The starting design is an 81-residue minibinder set against SixA, a putative phosphohistidine phosphatase from Peptoniphilaceae.

Target: MILYLMRHGDAESFADRDEERALTQEGIFQAEDTADAFLRREWPLPQKIIVSEYKRAVETAEVVAKKLGVHDVKIVSYKDATRWRNMKAYITDEPILFIAHQPSLGYTIEEITGQIVAVKKASLHRIEYDPILDKGVYVDKIERVRA

Starting design: NDEGLSDDEFFLRVFRHSMQLLVRQAPNKKLARAIKKEFEKLAAEERAKSKRTGRRFNFAPIEDAEDAFQKIIEAEKAALQ

Structure prediction before any mutation:
């Protein structure tokens, strides 16, 4: 099955509570650019988006869901979005997108695939996951070209 | 694996793993030492802050440090060419 993992875009440095830090304008552009690149690659659309409850992740999901036309967006706890043993509860046979955080995202990719990959802001990673073997193959990524 | 880990234990495991990956990529010992020192400082500060306030661990300072050191590593590697 197809597993997509995405890091949220650039976020404001300050908020009353950390979980309430919003995307910057740059973070919004990053999320839009990733979604546009996803569409250009003609990859299978995720049937569902699972997103961390932190505002910066939710706002990234709002941008991506709108651009991709994904209507099923589920906001979950930080743990359910970032710890692989919790994330597995949401896996079906259909393509799925998780939107979450570093450094846990890179840790999860390595746990699933054995691959060590750079996880830039708003980068999206495609994995072919086998739920019977609990193993995956790292297929490709979408990330911003260096400015 | 992170099975049964508290939030603190999960944070520290992921933090240490991220730090070790950056240290391995550092093109010189001075940068490797700076990465280790900064990550250890941030972990200690966040642990103290969480104990004092009762709030969840904030990963943002570690995330920001990871991003900054990746750029420094890339720049120093490019300068060696």
């Amino acid at each position: 099955m197809i597993l997509y993992l995405m890091r949220h875009g650039d976020a404001e440095s300050f908020a009353d509570r950390d979980e309430e830090r919003a995307l910057t304008q740059e973070g919004i552009f990053q999320a839009e650019d990733t979604a546009d690149a996803f569409l250009r690659r003609e990859w299978p659309l995720p049937q569902k988006i699972i997103v961390s409850e932190y505002k910066r992740a939710v706002e990234t999901a709002e941008v991506v869901a709108k651009k991709l036309g994904v209507h099923d967006v589920k906001i979950v706890s930080y743990k359910d979005a970032t710890r692989w043993r919790n994330m597995k509860a949401y896996i079906t046979d259909e393509p799925i997108l998780f939107i979450a955080h570093q450094p846990s995202l890179g840790y999860t990719i390595e746990e699933i695939t054995g691959q060590i990959v750079a996880v830039k802001k708003a980068s999206l990673h495609r994995i072919e996951y086998d739920p019977i073997l609990d193993k995956g193959v790292y297929v490709d990524k979408i990330e911003r070209v260096r400015a | 694996n992170d099975e049964g880990l508290s939030d603190d234990e999960f944070f520290l495991r992921v933090f240490r793993h991220s730090m070790q990956l950056l240290v391995r990529q550092a093109p010189n010992k001075k940068l490797a030492r700076a990465i280790k020192k900064e990550f250890e400082k941030l972990a200690a500060e966040e642990r103290a802050k969480s104990k004092r306030t009762g709030r969840r661990f904030n990963f943002a300072p570690i995330e920001d440090a990871e991003d900054a050191f990746q750029k420094i590593i890339e720049a120093e590697k490019a300068a060696l060419q």

The binder's first helix lies across the target's P103, S104 and Y107, and the loop before it hydrogen-bonds to target R83. Its third helix offers two acidic side chains to target R7. Every structure and outcome here comes from computation, not measurement. Each variant is compared with the reference, the best design so far, and substitutions are always in the binder.

## Position 7

Q: Binder D7, in the first helix, forms a salt bridge with target K79. What does D to N at position 7 do?

A: It brings a predicted gain and becomes the reference. N7 only grazes target R83, while binder H17 picks up contacts with target G106 and E110. Removing the charge may let the helix settle better.

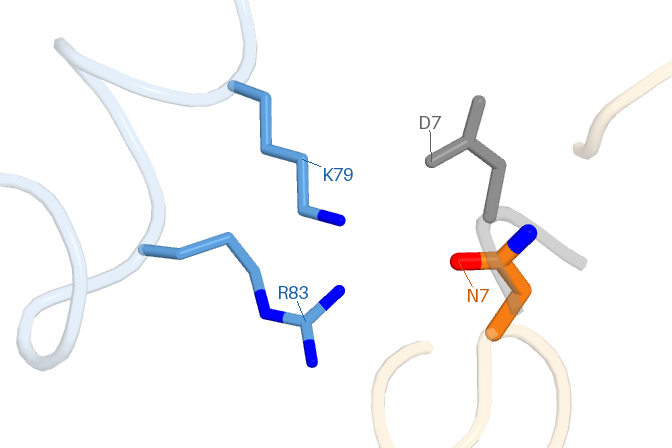
D to N at position 7 near target K79 and R83, with the old side chain gray, the new one orange and target residues blue. These views use one predicted model apiece and draw its polar contacts as dashes; the text goes by what most predictions agree on, which may be fewer bonds.

## Position 14

Q: Binder V14 sits against target P103, S104 and Y107. How does V to A at position 14 fare?

A: The predicted loss is large, and the binder has no reliable placement. Alanine is probably too small to fill this patch.

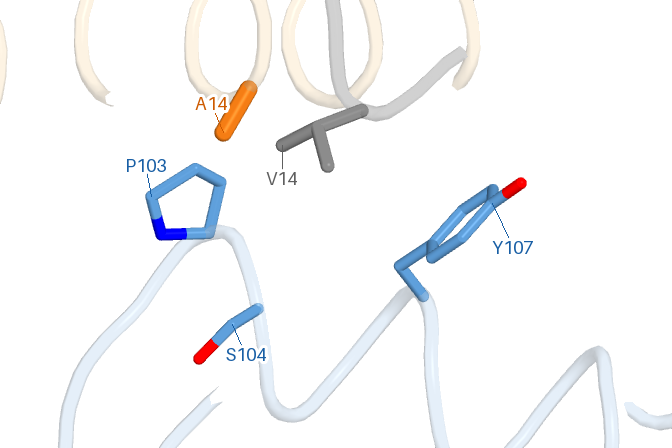
V to A at position 14, with target P103, S104 and Y107.

## Position 59

Q: Binder F59, in the third helix, rests on target P103. What follows from F to H at position 59?

A: This is predicted to be helpful and joins N7 in the reference. The binder shifts, and H59 hydrogen-bonds to target D18 and R56 while packing against Y78. Histidine likely suits this polar spot because its ring can both pack and hydrogen-bond.

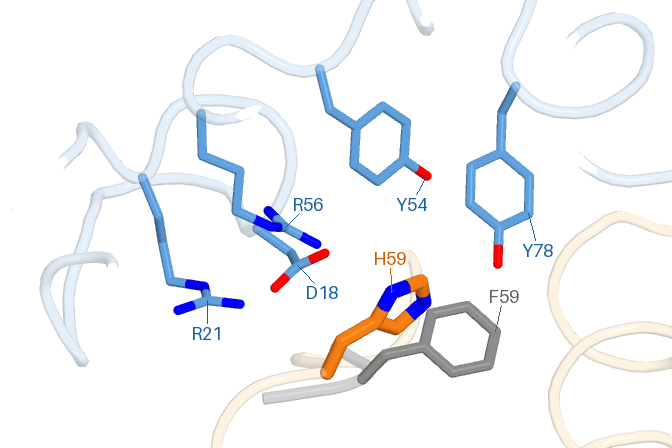
F to H at position 59 near target D18, R56 and Y78, with the old binder overlaid on the new pose.

## Positions 57 and 67

Q: Binder F57, in a loop, brushes target D18, and binder D67 pairs with target R7. What about F to G at position 57 with D to E at position 67?

A: Together they cause a large predicted loss. E67 keeps the salt bridge and reaches target K121, but binder H59 loses its hold on target R56 and Y78. Glycine may loosen the loop, though this variant cannot separate the two effects.

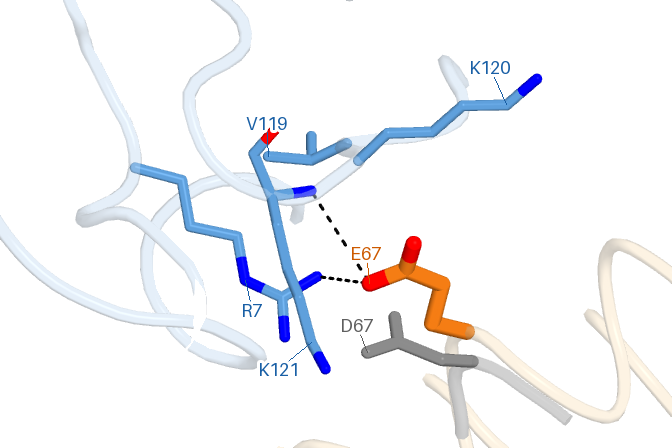
D to E at position 67, with target R7 and K121.

## Position 7 again

Q: Binder N7 now packs against target Y78 and hydrogen-bonds to R83. What happens with N to D at position 7?

A: The reversal is predicted to be very harmful. D7 forms salt bridges with target K79 and R83, but the binder moves, losing contacts from its S6 to target R83 and its F10 to target T82. The new charge pairs seem to pull it out of a better position.

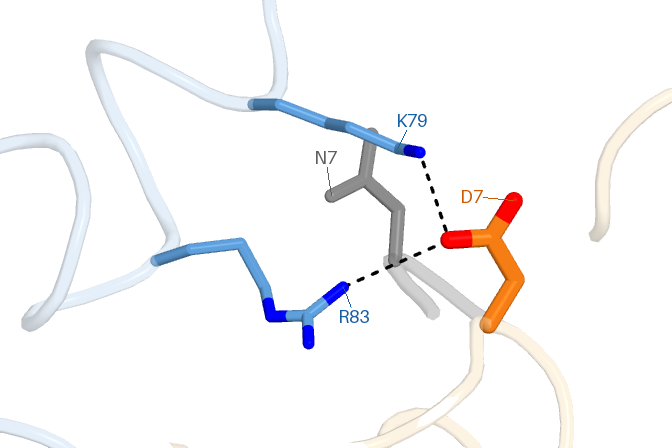
N to D at position 7 near target K79 and R83, with the old binder overlaid on the new pose.

## Positions 7 and 59

Q: Binder N7 touches target Y78 and R83, and binder H59 touches target D18, R56 and Y78. What if N to D at position 7 comes with H to L at position 59?

A: Another large predicted loss follows. The pose changes, D7 pairs with target K79 and R83, and L59 trades histidine's hydrogen bonds for packing on target P103. Since D7 alone does badly, leucine's share is unclear.

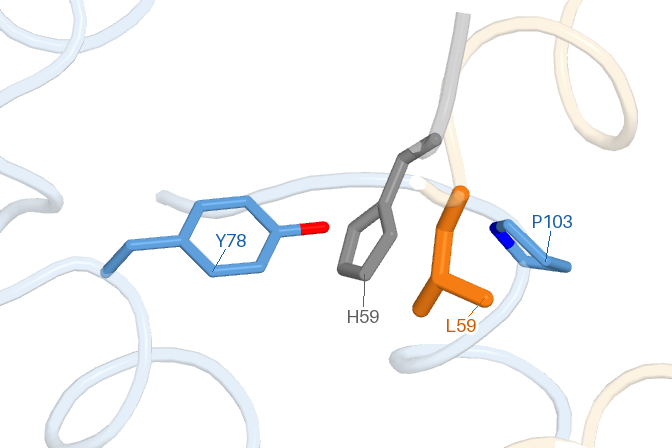
H to L at position 59 near target Y78 and P103, with the old binder overlaid on the new pose.

## Position 67

Q: Binder D67 has its salt bridge with target R7. How does D to E at position 67 do alone?

A: It is predicted to be harmful. E67 pairs with target K121 instead, and binder E66 loses target Q102. The extra length, which reaches K121 in both variants, probably disturbs the helix's fit. The earlier pair does worse, suggesting that G57 adds a cost.

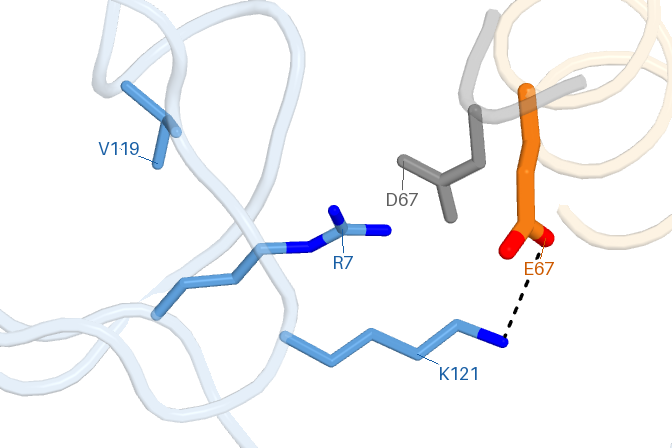
D to E at position 67, with target R7 and K121.

## Glutamate at position 7

Q: Binder N7 contacts target Y78 and R83. What comes of N to E at position 7?

A: The result is a predicted loss. Like aspartate, E7 pairs with target K79 and R83 and displaces the binder. Negative charge looks like the shared problem.

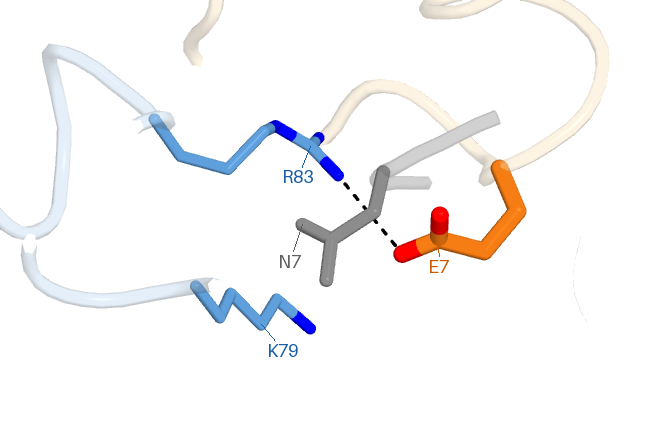
N to E at position 7 near target K79 and R83, with the old binder overlaid on the new pose.

## Position 3

Q: Binder E3, in the opening loop, forms a salt bridge with target R85. Does E to A at position 3 matter?

A: It is predicted to be harmless, and the reference stays. A3 hardly reaches R85, so this bridge probably adds little.

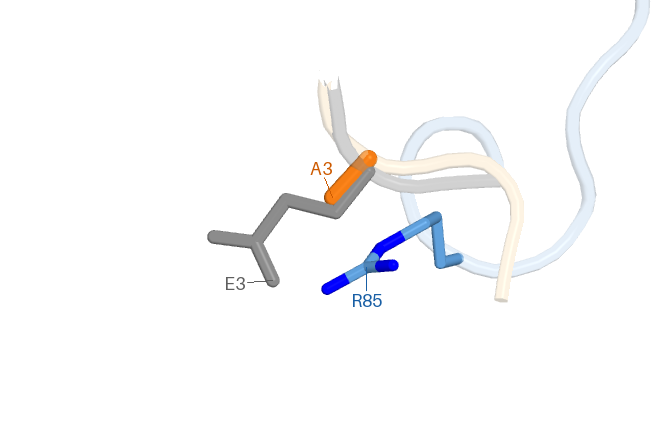
E to A at position 3, with target R85.

## Positions 5 and 18

Q: Binder L5 hydrogen-bonds through its backbone to target R83, and binder S18 skims target P103. What about L to Q at position 5 with S to L at position 18?

A: The pair gives a predicted loss. Q5 keeps the backbone bond and L18 packs against P103, but binder V14 loses target S104 and binder E66 loses P103. Leucine may crowd the patch, though neither substitution is tested alone.

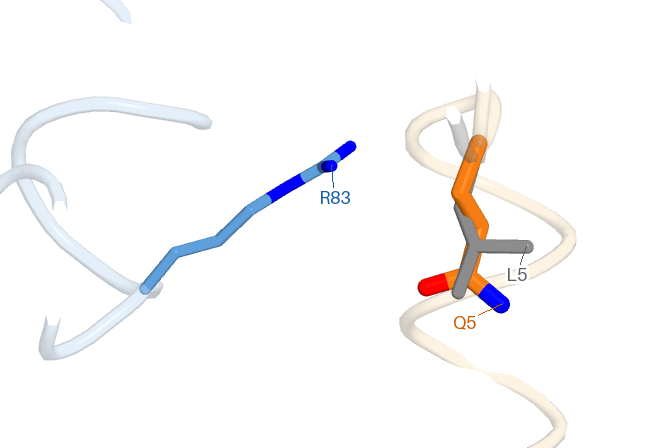
L to Q at position 5, with target R83.

## Position 14 again

Q: With binder V14 on target P103, S104 and Y107, what does V to Q at position 14 do?

A: Glutamine is predicted to be harmful, though less so than alanine. It keeps P103 and Y107 but loses S104. A compact, branched, nonpolar side chain seems to fit best.

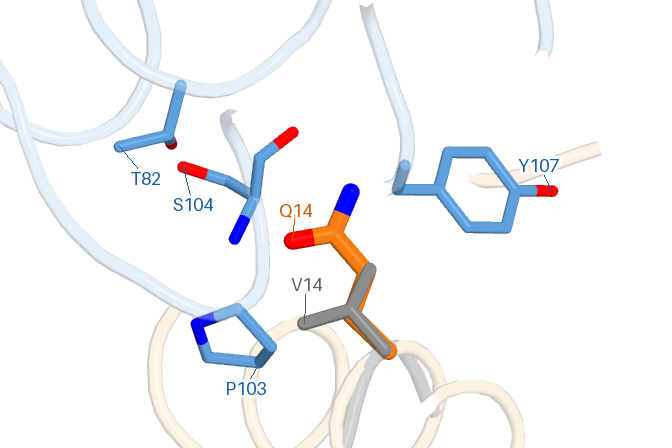
V to Q at position 14, with target P103, S104 and Y107.

## Position 66

Q: Binder E66 hydrogen-bonds to target Q102 and packs against it and P103. How does E to I at position 66 fare?

A: There is no clear predicted change, so it is not kept. I66 retains only P103, while binder E63 gains a salt bridge with target R7, perhaps compensating.

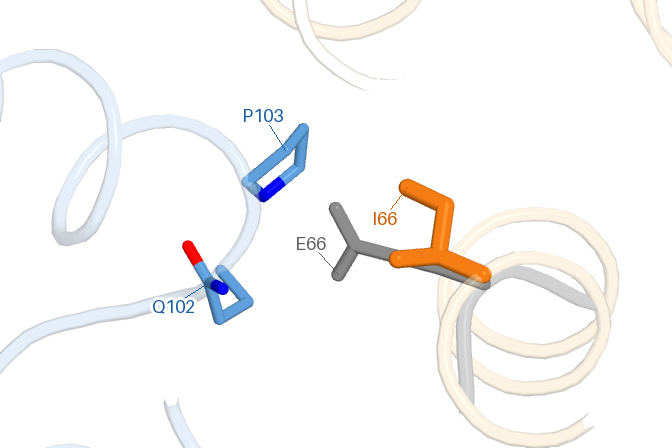
E to I at position 66, with target Q102 and P103.

## Position 70

Q: Binder Q70 leans on target A118. What follows from Q to M at position 70?

A: The substitution is predicted to be harmless, leaving the reference unchanged. Similar in size, M70 makes the same contact.

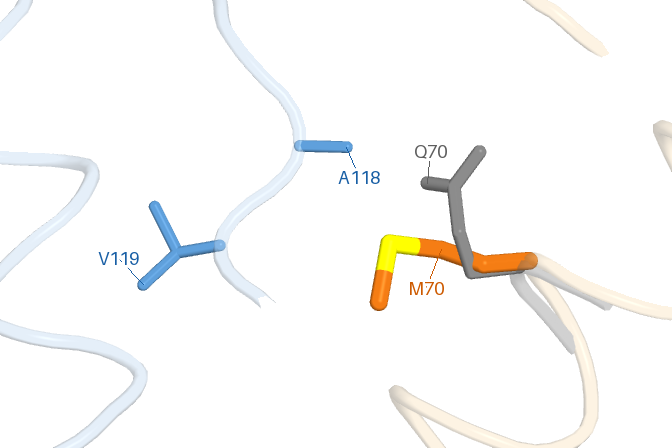
Q to M at position 70, with target A118 and V119.

## Positions 11 and 21

Q: In the first helix, binder F11 rests on target P103 and binder L21 on target I116. What about F to M at position 11 with L to N at position 21?

A: This yields a predicted gain, and both enter the reference. M11 only brushes target Y78 and P103, while N21 keeps I116 and hydrogen-bonds to target E110. Binder I62 now reaches P103. The new bond or the slimmer side chain at 11 could be responsible.

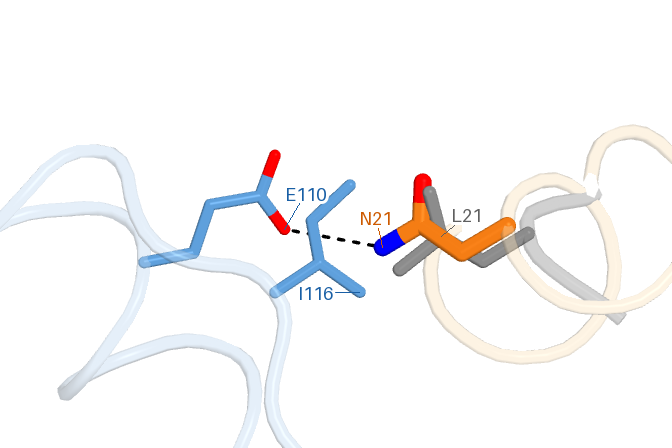
L to N at position 21, with target E110 and I116.

## Positions 5 and 57

Q: Binder L5's backbone bonds to target R83, and binder F57 grazes target D18. What do L to V at position 5 and F to Y at position 57 do?

A: They are predicted to be harmless but are not carried forward. Both contacts persist, as expected for a backbone bond and a similar ring.

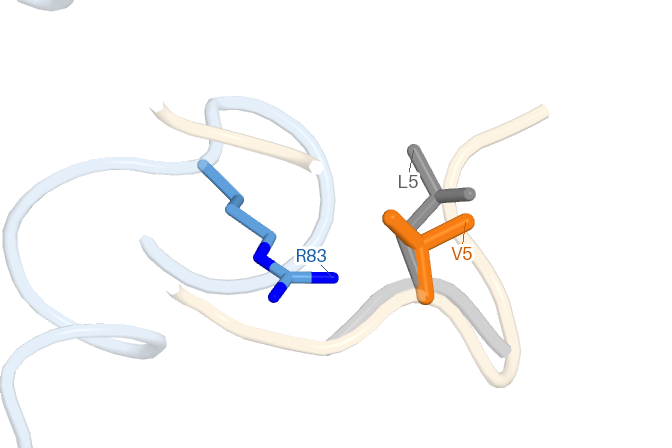
L to V at position 5, with target R83.

## Position 70 again

Q: Binder Q70 still touches target A118. How does Q to M at position 70 fare alongside M11 and N21?

A: This time it is a predicted loss. M70 makes no lasting contact, and distant binder N7 and F10 lose target Y78 and T82, respectively. The contacts do not explain why the background matters.

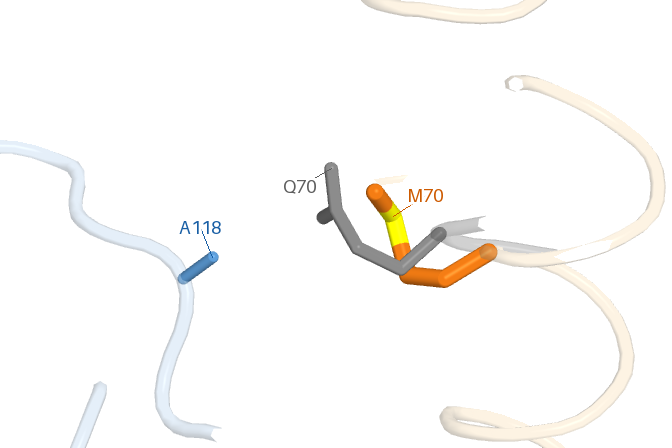
Q to M at position 70, with target A118.

## Position 10

Q: Binder F10 packs against target T82, R83 and S104. What happens with F to V at position 10?

A: A large predicted loss results. V10 has no stable contact, and binder L5, S6 and N7 all lose their hydrogen bonds to target R83. The ring probably anchors this whole end.

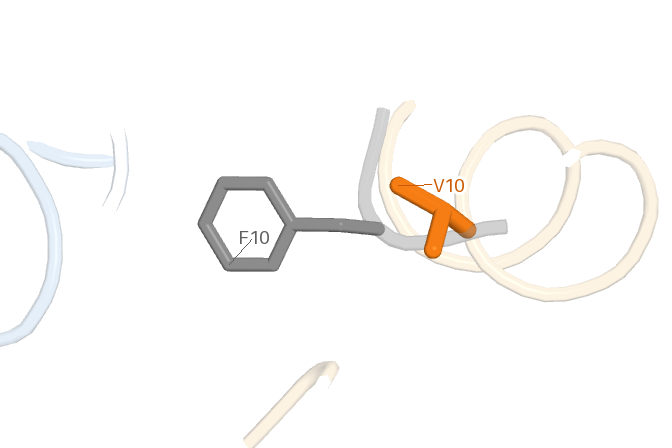
F to V at position 10, with the old binder overlaid on the new pose.

## What the target wants

The best design carries N7, M11, N21 and H59. It shows a large predicted gain over the start, with a confidently modelled interface.

Final design: NDEGLSNDEFMLRVFRHSMQNLVRQAPNKKLARAIKKEFEKLAAEERAKSKRTGRRFNHAPIEDAEDAFQKIIEAEKAALQ

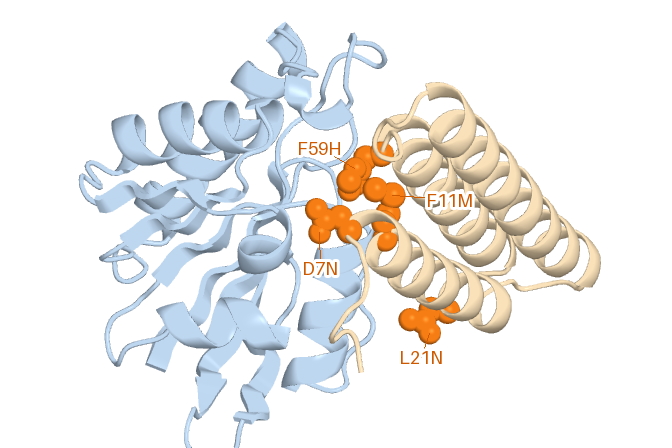
The final complex, with the target pale blue, the binder pale orange and side chains that differ from the start as orange spheres.

The predictions favor two nonpolar anchors on the binder's first helix: a large ring at 10 against target T82, R83 and S104, and valine at 14 against target P103, S104 and Y107. Around them, they favor neutral asparagine at 7, histidine at 59 for target D18, R56 and Y78, and the short aspartate at 67 for target R7. Binder M11 and N21 are supported only as a pair, and glutamine is the safer choice at 70. Binder positions 3 and 66 appear more tolerant.

The predictions argue against shrinking either anchor, putting glutamine at 14, lengthening the acid at 67, or placing an acid at 7, however inviting its salt bridges look.